# How a minibinder meets an aromatic helix and its neighbouring loop

The starting design is a helical minibinder of 90 residues, which sits against a helix and an adjoining loop of its target. That target is a calcium/calmodulin-dependent protein kinase II association-domain-containing protein from unclassified Candidatus Omnitrophota. Every structure and outcome here is a computed prediction, untested by experiment.

Target sequence, possibly one domain of the full protein: MKTETQAKTSYKLSSWIPPEWNQTQRDVWNCLETHWDHLINKRVDEFIKYIHPDMVGYGHESPIPVDRPWLEKWVGFWTRSTNIAICELRPIQMKIHGDIAILQYFIFTVEVNQEGGKRVIRRYTMTWKKTPERWVVIASHNNLMNETLKD

Starting binder sequence: SNGGKLSRRSKKAFKAVLKAVAYNAPLPLTREDLLELYEDLKDVSVEHARKVIEEFARDTGNEDVLDLFPEDEDIIRFNEKLLRYLESLV

Predicted starting complex, target first:
């Protein structure tokens, strides 16, 4: 049974779904939107529900790969010091292979902390896996494309 | 190795890694920096690593970074992953 908790998409979040995507692709994208909406609203426990226990990934030019235990701690740390003011999700493509989806997209954020605001652009490749409750991330990779201090 | 401690150069490199992973900062380390850190990290004590993390927290004015390492096991896992990364470069 799908979760009945529907996070309201924040006014800060915008995205686009290609009109040619089928219902499965739309379902995965909706999970991605909800996942990011939880981060924007600092609902760390809800954010983590979209991460498979076996998730592995790499982000930015970090020498250290991430897994779910690290991500739980890092997101808690990050959200205490950083606010997402604007978030835009732009899909590139998504391939469905049974209960696996491979998704590529760009994300644009304005992130605000003690040092000020930054416009951040990252590109992602994510692997999502279907569970009875929702699609969840089992692998993720991103790199920073651009980081500009906001006036 | 450095007797369970990081040399001055290795401490700077380790702090640069902390900055990269906590704040998504670039990692501006030379191959020589990475090799020296690799040699020191192989037998670094968890106690010394925690001291260096605490120095980093003070250096950056952000004690919240310690929340990434609440227990010694968190430091041990972090160091193991970092060691594997460094091994890939040698």
């Amino acid at each position: 049974m799908k979760t009945e908790t529907q996070a309201k998409t924040s006014y800060k979040l915008s995205s686009w779904i290609p009109p040619e995507w089928n219902q499965t692709q739309r379902d995965v994208w909706n999970c991605l939107e909800t996942h990011w909406d939880h981060l924007i609203n600092k609902r760390v426990d809800e954010f983590i529900k979209y991460i498979h226990p076996d998730m592995v990934g790499y982000g930015h030019e970090s020498p250290i790969p991430v897994d779910r235990p690290w991500l739980e701690k890092w997101v808690g740390f990050w959200t205490r010091s950083t606010n997402i003011a604007i978030c835009e999700l732009r899909p590139i493509q998504m391939k469905i292979h049974g209960d696996i989806a491979i998704l590529q997209y760009f994300i644009f954020t304005v992130e605000v902390n003690q040092e000020g605001g930054k416009r951040v652009i990252r590109r992602y490749t994510m692997t999502w896996k279907k569970t009875p409750e929702r699609w969840v991330v089992i692998a993720s990779h991103n790199n920073l494309m651009n980081e500009t201090l906001k006036d | 190795s450095n007797g369970g401690k990081l040399s001055r150069r290795s401490k700077k490199a380790f702090k640069a890694v902390l900055k990269a992973v906590a704040y998504n900062a670039p990692l501006p380390l030379t191959r020589e920096d990475l090799l020296e850190l690799y040699e020191d990290l192989k037998d670094v004590s968890v106690e010394h690593a925690r001291k260096v993390i605490e120095e980093f927290a003070r250096d950056t004015g952000n004690e919240d970074v310690l929340d990434l390492f609440p227990e010694d096991e968190d430091i041990i896992r972090f160091n193991e992953k970092l060691l594997r990364y460094l091994e890939s470069l040698v």

The target's helix presents an aromatic patch of Trp70, Trp74 and Phe77. Leu68, on the binder's helix 4, lies against these rings and the target's Lys73, while helix 1 approaches with Val21, Ala22 and Tyr23. The binder's helix 5 lays Phe78, Lys81, Leu82 and Tyr85 along the target's loop at Pro63, Ile64 and Pro65. Salt bridges join binder Asp67, Asp74 and Lys81 to target Arg80, Lys73 and Asp67, respectively.

Each trial makes substitutions in the working design, meaning the best binder so far, and is compared with it.

## Helices 4 and 5 against the target

Q: Tell me plainly whether V65M with Y85M is predicted to help or harm binding.

A: It harms predicted binding, so the starting design stays. Binder Val65 rests against target Phe77, and binder Tyr85 against target Pro63. With methionine at both positions, the binder cannot be placed reliably. Flexible chains may be poor replacements for a compact valine and a flat ring, though the two effects cannot be separated.

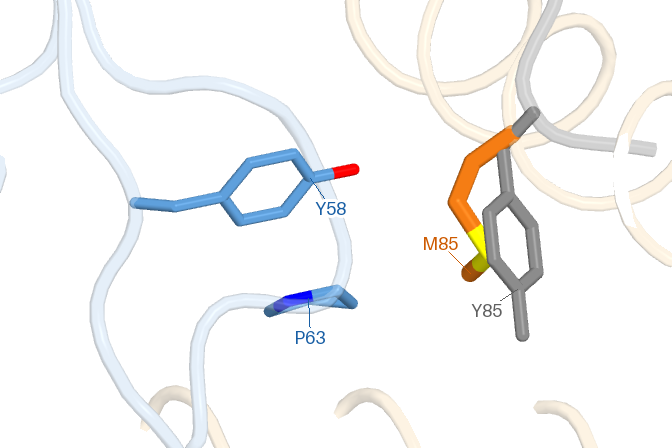
Y85M beside target Tyr58 and Pro63, with the old side chain in gray, the new one in orange and target residues in blue. Dashes in these pictures mark polar contacts in a single prediction; a bond that most other predictions lack is treated as absent in the text.

Q: Is a gain, a loss or no change expected from V65F with L68Y?

A: A large predicted loss. Both substitutions put rings on helix 4, where smaller side chains meet the target's aromatic patch, and no dependable arrangement of the complex emerges. Crowding is a plausible cause, since both positions already touch target Phe77.

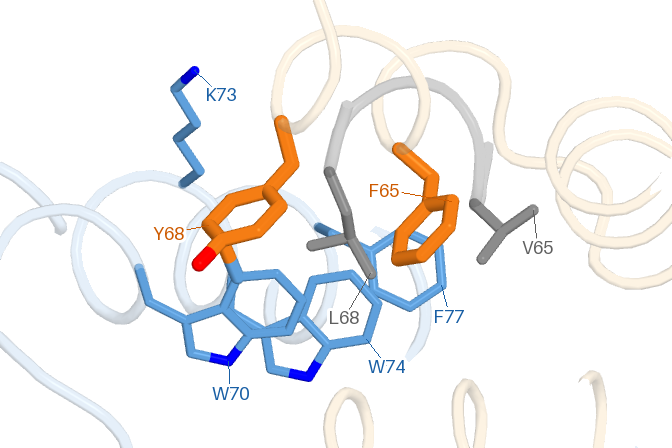
L68Y and V65F with target Trp70, Lys73, Trp74 and Phe77.

Q: Do L68W and K81F make the modelled binder less effective?

A: Yes, far less effective in the prediction, and its position becomes uncertain. Tryptophan is much bulkier than the leucine on the aromatic patch. On helix 5, phenylalanine cannot supply the charge that binder Lys81 pairs with target Asp67. Either change could be costly, and neither is kept.

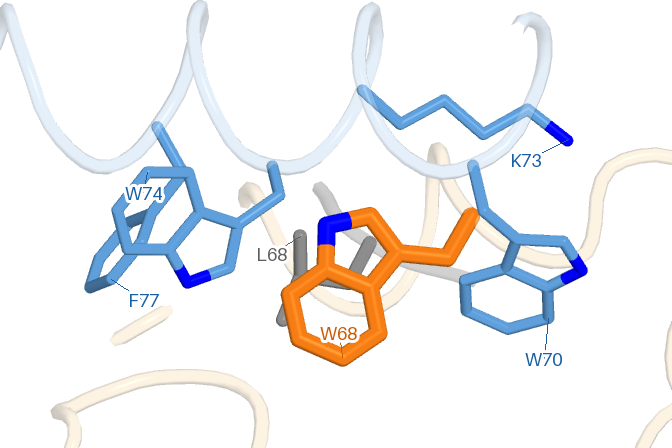
L68W among target Trp70, Lys73, Trp74 and Phe77.

## Helix 1, helix 4 and the loops that follow them

Q: True or false: A22I with Y85F strengthens predicted binding.

A: True, computed binding improves, and both substitutions enter the working design. Like the alanine it replaces, binder Ile22 touches target Phe77 and makes a backbone hydrogen bond to target Trp74, but it also reaches target Trp70. Binder Phe85 stays against target Pro63 without tyrosine's hydroxyl. Binder Val21 does lose its own backbone hydrogen bond to Trp74. Fuller coverage of the aromatic patch may outweigh that loss, although the credit belongs to the pair.

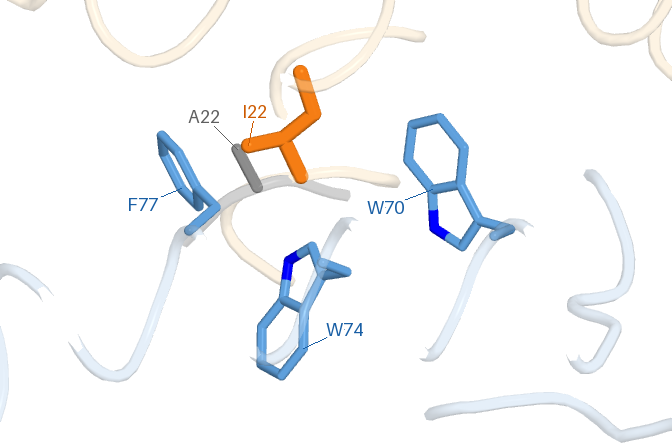
A22I with target Trp70, Trp74 and Phe77.

Q: Plainly, should we expect D64N with L68E to help or harm?

A: It harms predicted binding badly. In the working design, binder Asp64 on helix 4 touches target Phe77 and forms a salt bridge with target Arg80. Asparagine removes that charge, while glutamate at binder position 68 brings a charge to a largely nonpolar surface. The variant has no trustworthy placement, so the cost of burying a carboxylate is only a likely explanation.

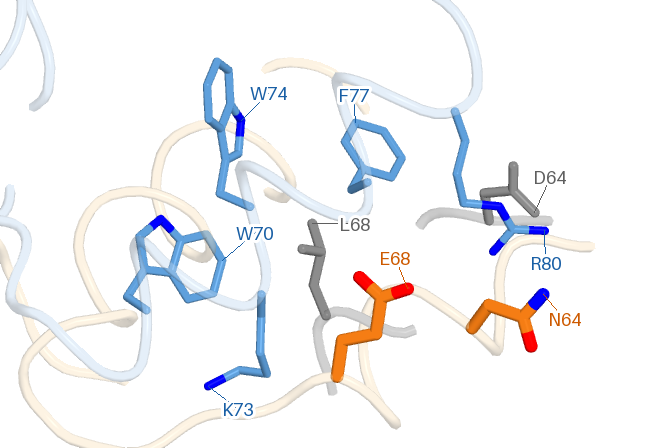
L68E and D64N, laid onto the working design's pose, with target Trp70, Lys73, Trp74, Phe77 and Arg80.

Q: Gain, loss or no change in the prediction from P26I with P70I?

A: A predicted loss. Both prolines sit in binder loops. Position 26 only grazes target Glu61 with either side chain, whereas binder Pro70 leans on target Lys73 and Ile70 finds no lasting partner. Proline also restricts the backbone, so looser loops may add to the cost of the missing contact.

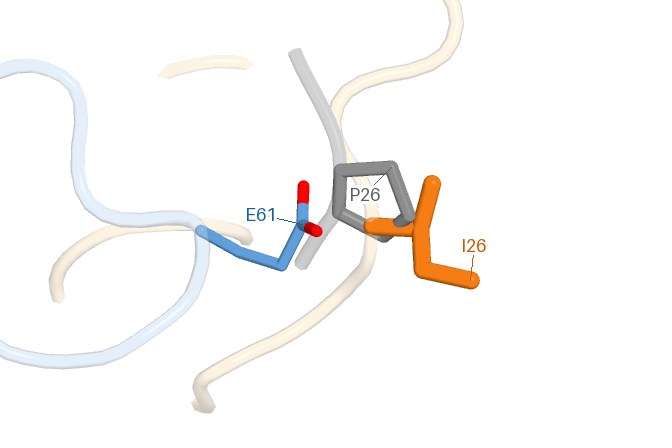
P26I near target Glu61.

Q: Do N24E and K51E leave the binder less effective in the model?

A: No, it is predicted to be more effective, and both are carried forward. Binder Asn24, in the loop after helix 1, only brushes target His60, Trp74 and Arg122. Glu24 forms a salt bridge with that arginine, which sits on a target strand. Binder position 51, on helix 3, makes no consistent contact before or after. The new charge pair is the likelier explanation, but an indirect contribution from K51E remains possible.

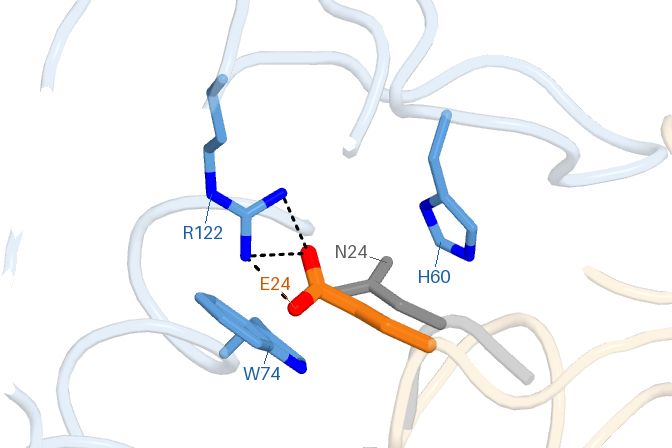
N24E with target His60, Trp74 and Arg122.

## The aromatic patch and nearby charges

Q: True or false: L68Y with K81H tightens computed binding.

A: False; predicted binding gets much weaker, and no convincing bound arrangement appears. Tyrosine again brings bulk and a hydroxyl to the aromatic patch. Binder Lys81 touches target Ile64 and pairs with target Asp67, a job that the shorter, usually neutral histidine probably does poorly.

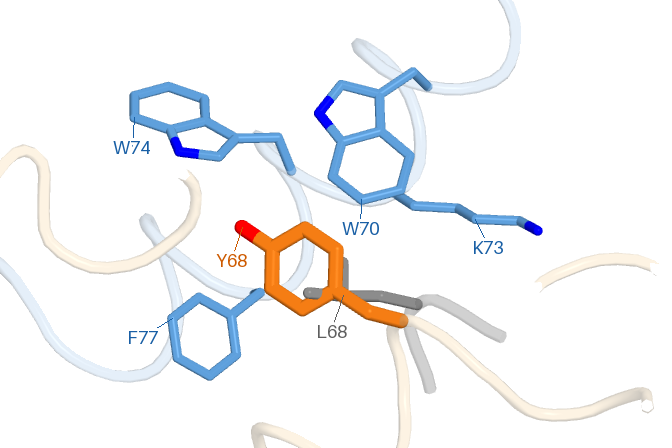
L68Y beside target Trp70, Lys73, Trp74 and Phe77.

Q: Tell me plainly, does D64E with R77G help or harm modelled binding?

A: It harms it, by prediction. Binder Glu64 keeps aspartate's contact with target Phe77 and its salt bridge to target Arg80. Binder Arg77 has only a glancing contact with target Asp67, which glycine loses. These contacts explain little, though glycine may destabilize helix 5.

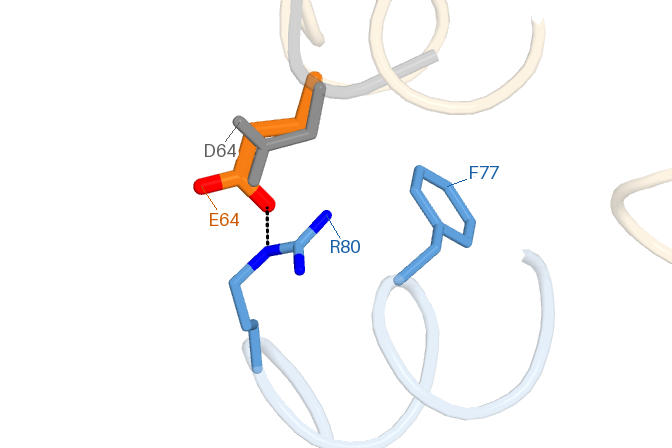
D64E with target Phe77 and Arg80.

Q: Does L68M with F69W compute as a gain, a loss or no change?

A: A loss in predicted binding. Binder Met68 meets the same target residues as leucine, and Trp69, in the following loop, lies against target Trp70 as phenylalanine does. The unchanged partners offer no explanation, but they show that touching the same residues does not guarantee an equal result.

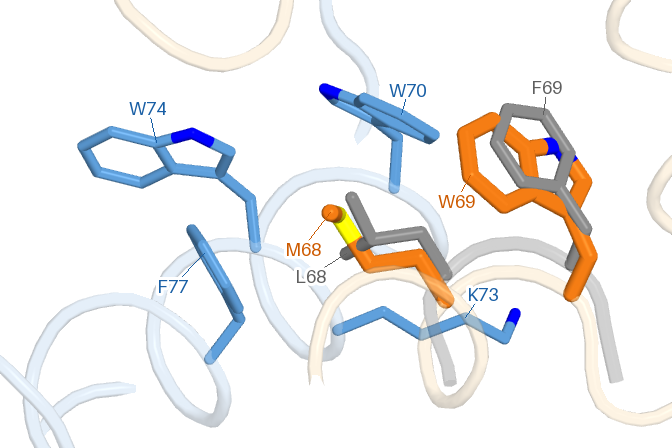
L68M and F69W with target Trp70, Lys73, Trp74 and Phe77.

Q: Is the binder expected to be less effective with L68M and K81M?

A: Yes, the prediction is weaker binding. Binder Met68 again preserves leucine's contacts. Binder Met81 keeps target Ile64 and adds target Pro65, but gives up the salt bridge to target Asp67. The extra nonpolar contact may not repay that loss, though L68M could also be responsible.

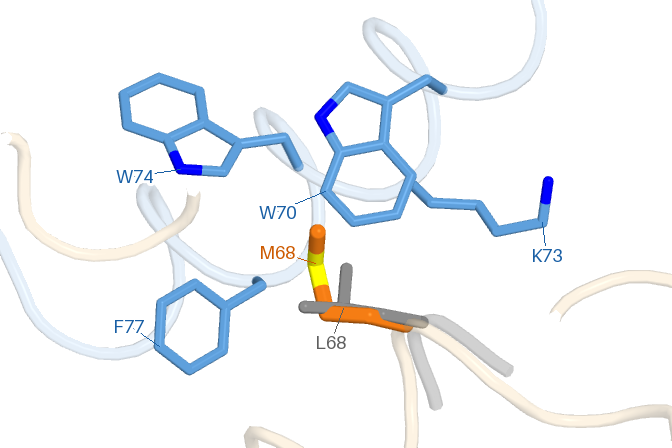
L68M among target Trp70, Lys73, Trp74 and Phe77.

Q: True or false: D33E with L68F improves modelled binding.

A: False; modelled binding weakens. Binder position 33, on helix 2, has no stable target partner in either form. Binder Phe68 retains leucine's neighbours and adds a backbone hydrogen bond to target Lys73, while binder Glu24 gains contact with target Trp74. The added contacts do not account for the result; perhaps the ring fits less comfortably than leucine.

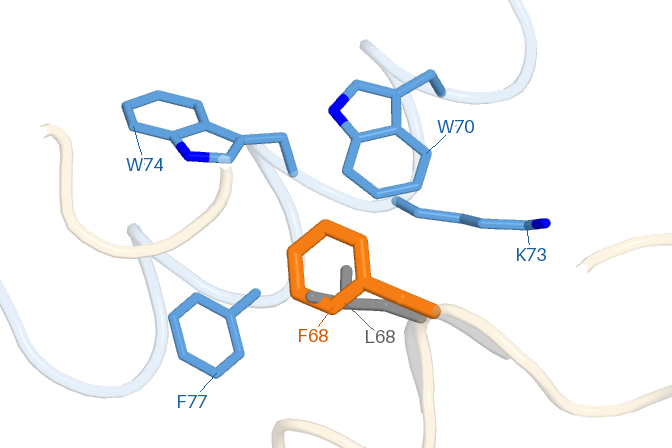
L68F with target Trp70, Lys73, Trp74 and Phe77.

Q: In plain terms, is V65K with D74Y predicted to help or harm?

A: It does great harm to computed binding, and the binder's placement is unresolved. Lysine puts a charge where binder Val65 meets target Phe77, and tyrosine removes the charge through which binder Asp74, on helix 5, pairs with target Lys73. Both plausibly spoil a chemical match.

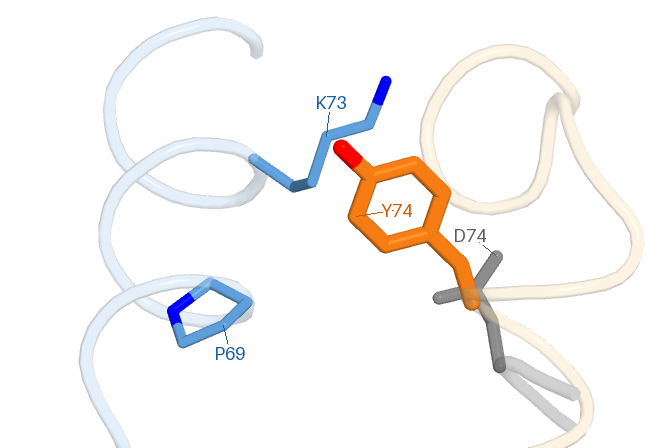
D74Y beside target Pro69 and Lys73.

## Around the target's Ile64

Q: A predicted gain, loss or no change from K81Y with L82W?

A: A large loss, as computed. Binder Lys81 and Leu82 both touch target Ile64, and the lysine also pairs with target Asp67. With large rings at both positions, the complex cannot be modelled with confidence. Crowding against the loop and the missing charge are both reasonable suspects.

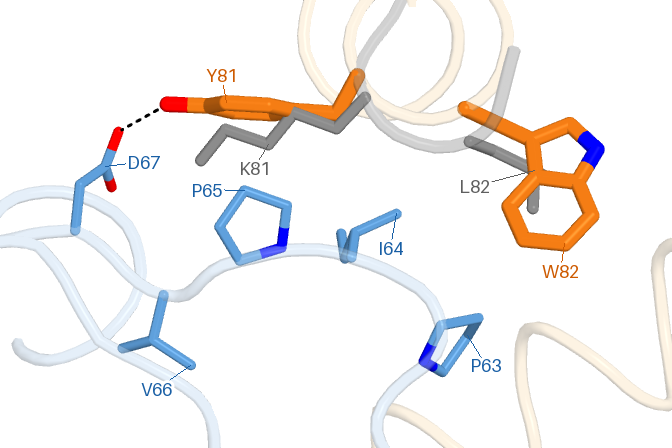
K81Y and L82W with target Pro63, Ile64, Pro65, Val66 and Asp67.

Q: Do V21E and R77M render the binder less effective in the prediction?

A: Yes, it is predicted to be far less effective. Binder Val21 nestles against target Pro63, Ile64 and Trp70. Glu21 touches target Ser62 and Ile64, hydrogen bonding to the serine and to the isoleucine's backbone, but leaves Pro63 and Trp70. Binder Met77 loses arginine's faint contact with target Asp67, and binder Pro70 parts from target Lys73. The new hydrogen bonds probably cannot make up for placing a charge in a nonpolar spot.

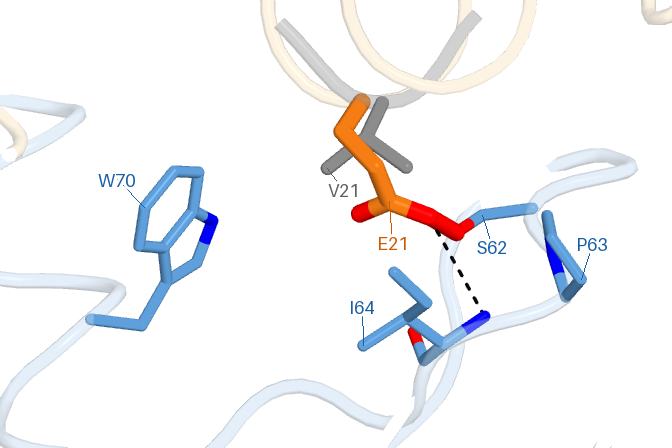
V21E with target Ser62, Pro63, Ile64 and Trp70.

## The whole interface

The best design of the series carries A22I, N24E, K51E and Y85F. It is predicted to bind far better than the start, with a confidently modelled interface.

Final binder sequence: SNGGKLSRRSKKAFKAVLKAVIYEAPLPLTREDLLELYEDLKDVSVEHAREVIEEFARDTGNEDVLDLFPEDEDIIRFNEKLLRFLESLV

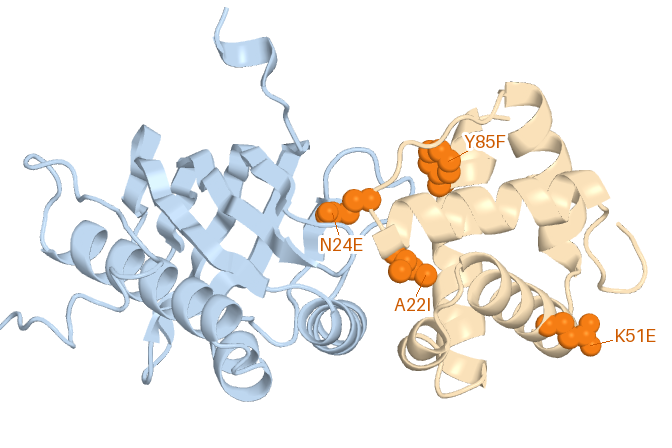
The final complex, with the target in pale blue, the binder in pale orange and the side chains that differ from the start as orange spheres.

Because substitutions come in pairs, the preference at any single position is an inference. On the target's aromatic patch, the predictions favor moderately sized nonpolar binder side chains: Val21, Ile22, Val65 and Leu68, with the rings of Tyr23, Phe69 and Phe78 alongside. Every variant that replaces Leu68 fares worse, those with methionine or phenylalanine less severely than those with tyrosine, tryptophan or glutamate. Binder Leu27, Leu82 and Phe85 extend the nonpolar surface over the target's Pro63 and Ile64.

Around this core, the predictions favor complementary charges: binder Glu24 for target Arg122, binder Asp64 and Asp67 for target Arg80, binder Asp74 for target Lys73, and binder Lys81 for target Asp67. They disfavor designs that put charges at binder positions 21, 65 or 68, crowd large rings into 65, 68, 81 or 82, or remove the charge at 74 or 81. They also lean toward keeping the binder's loop prolines and leaving glycine out of helix 5.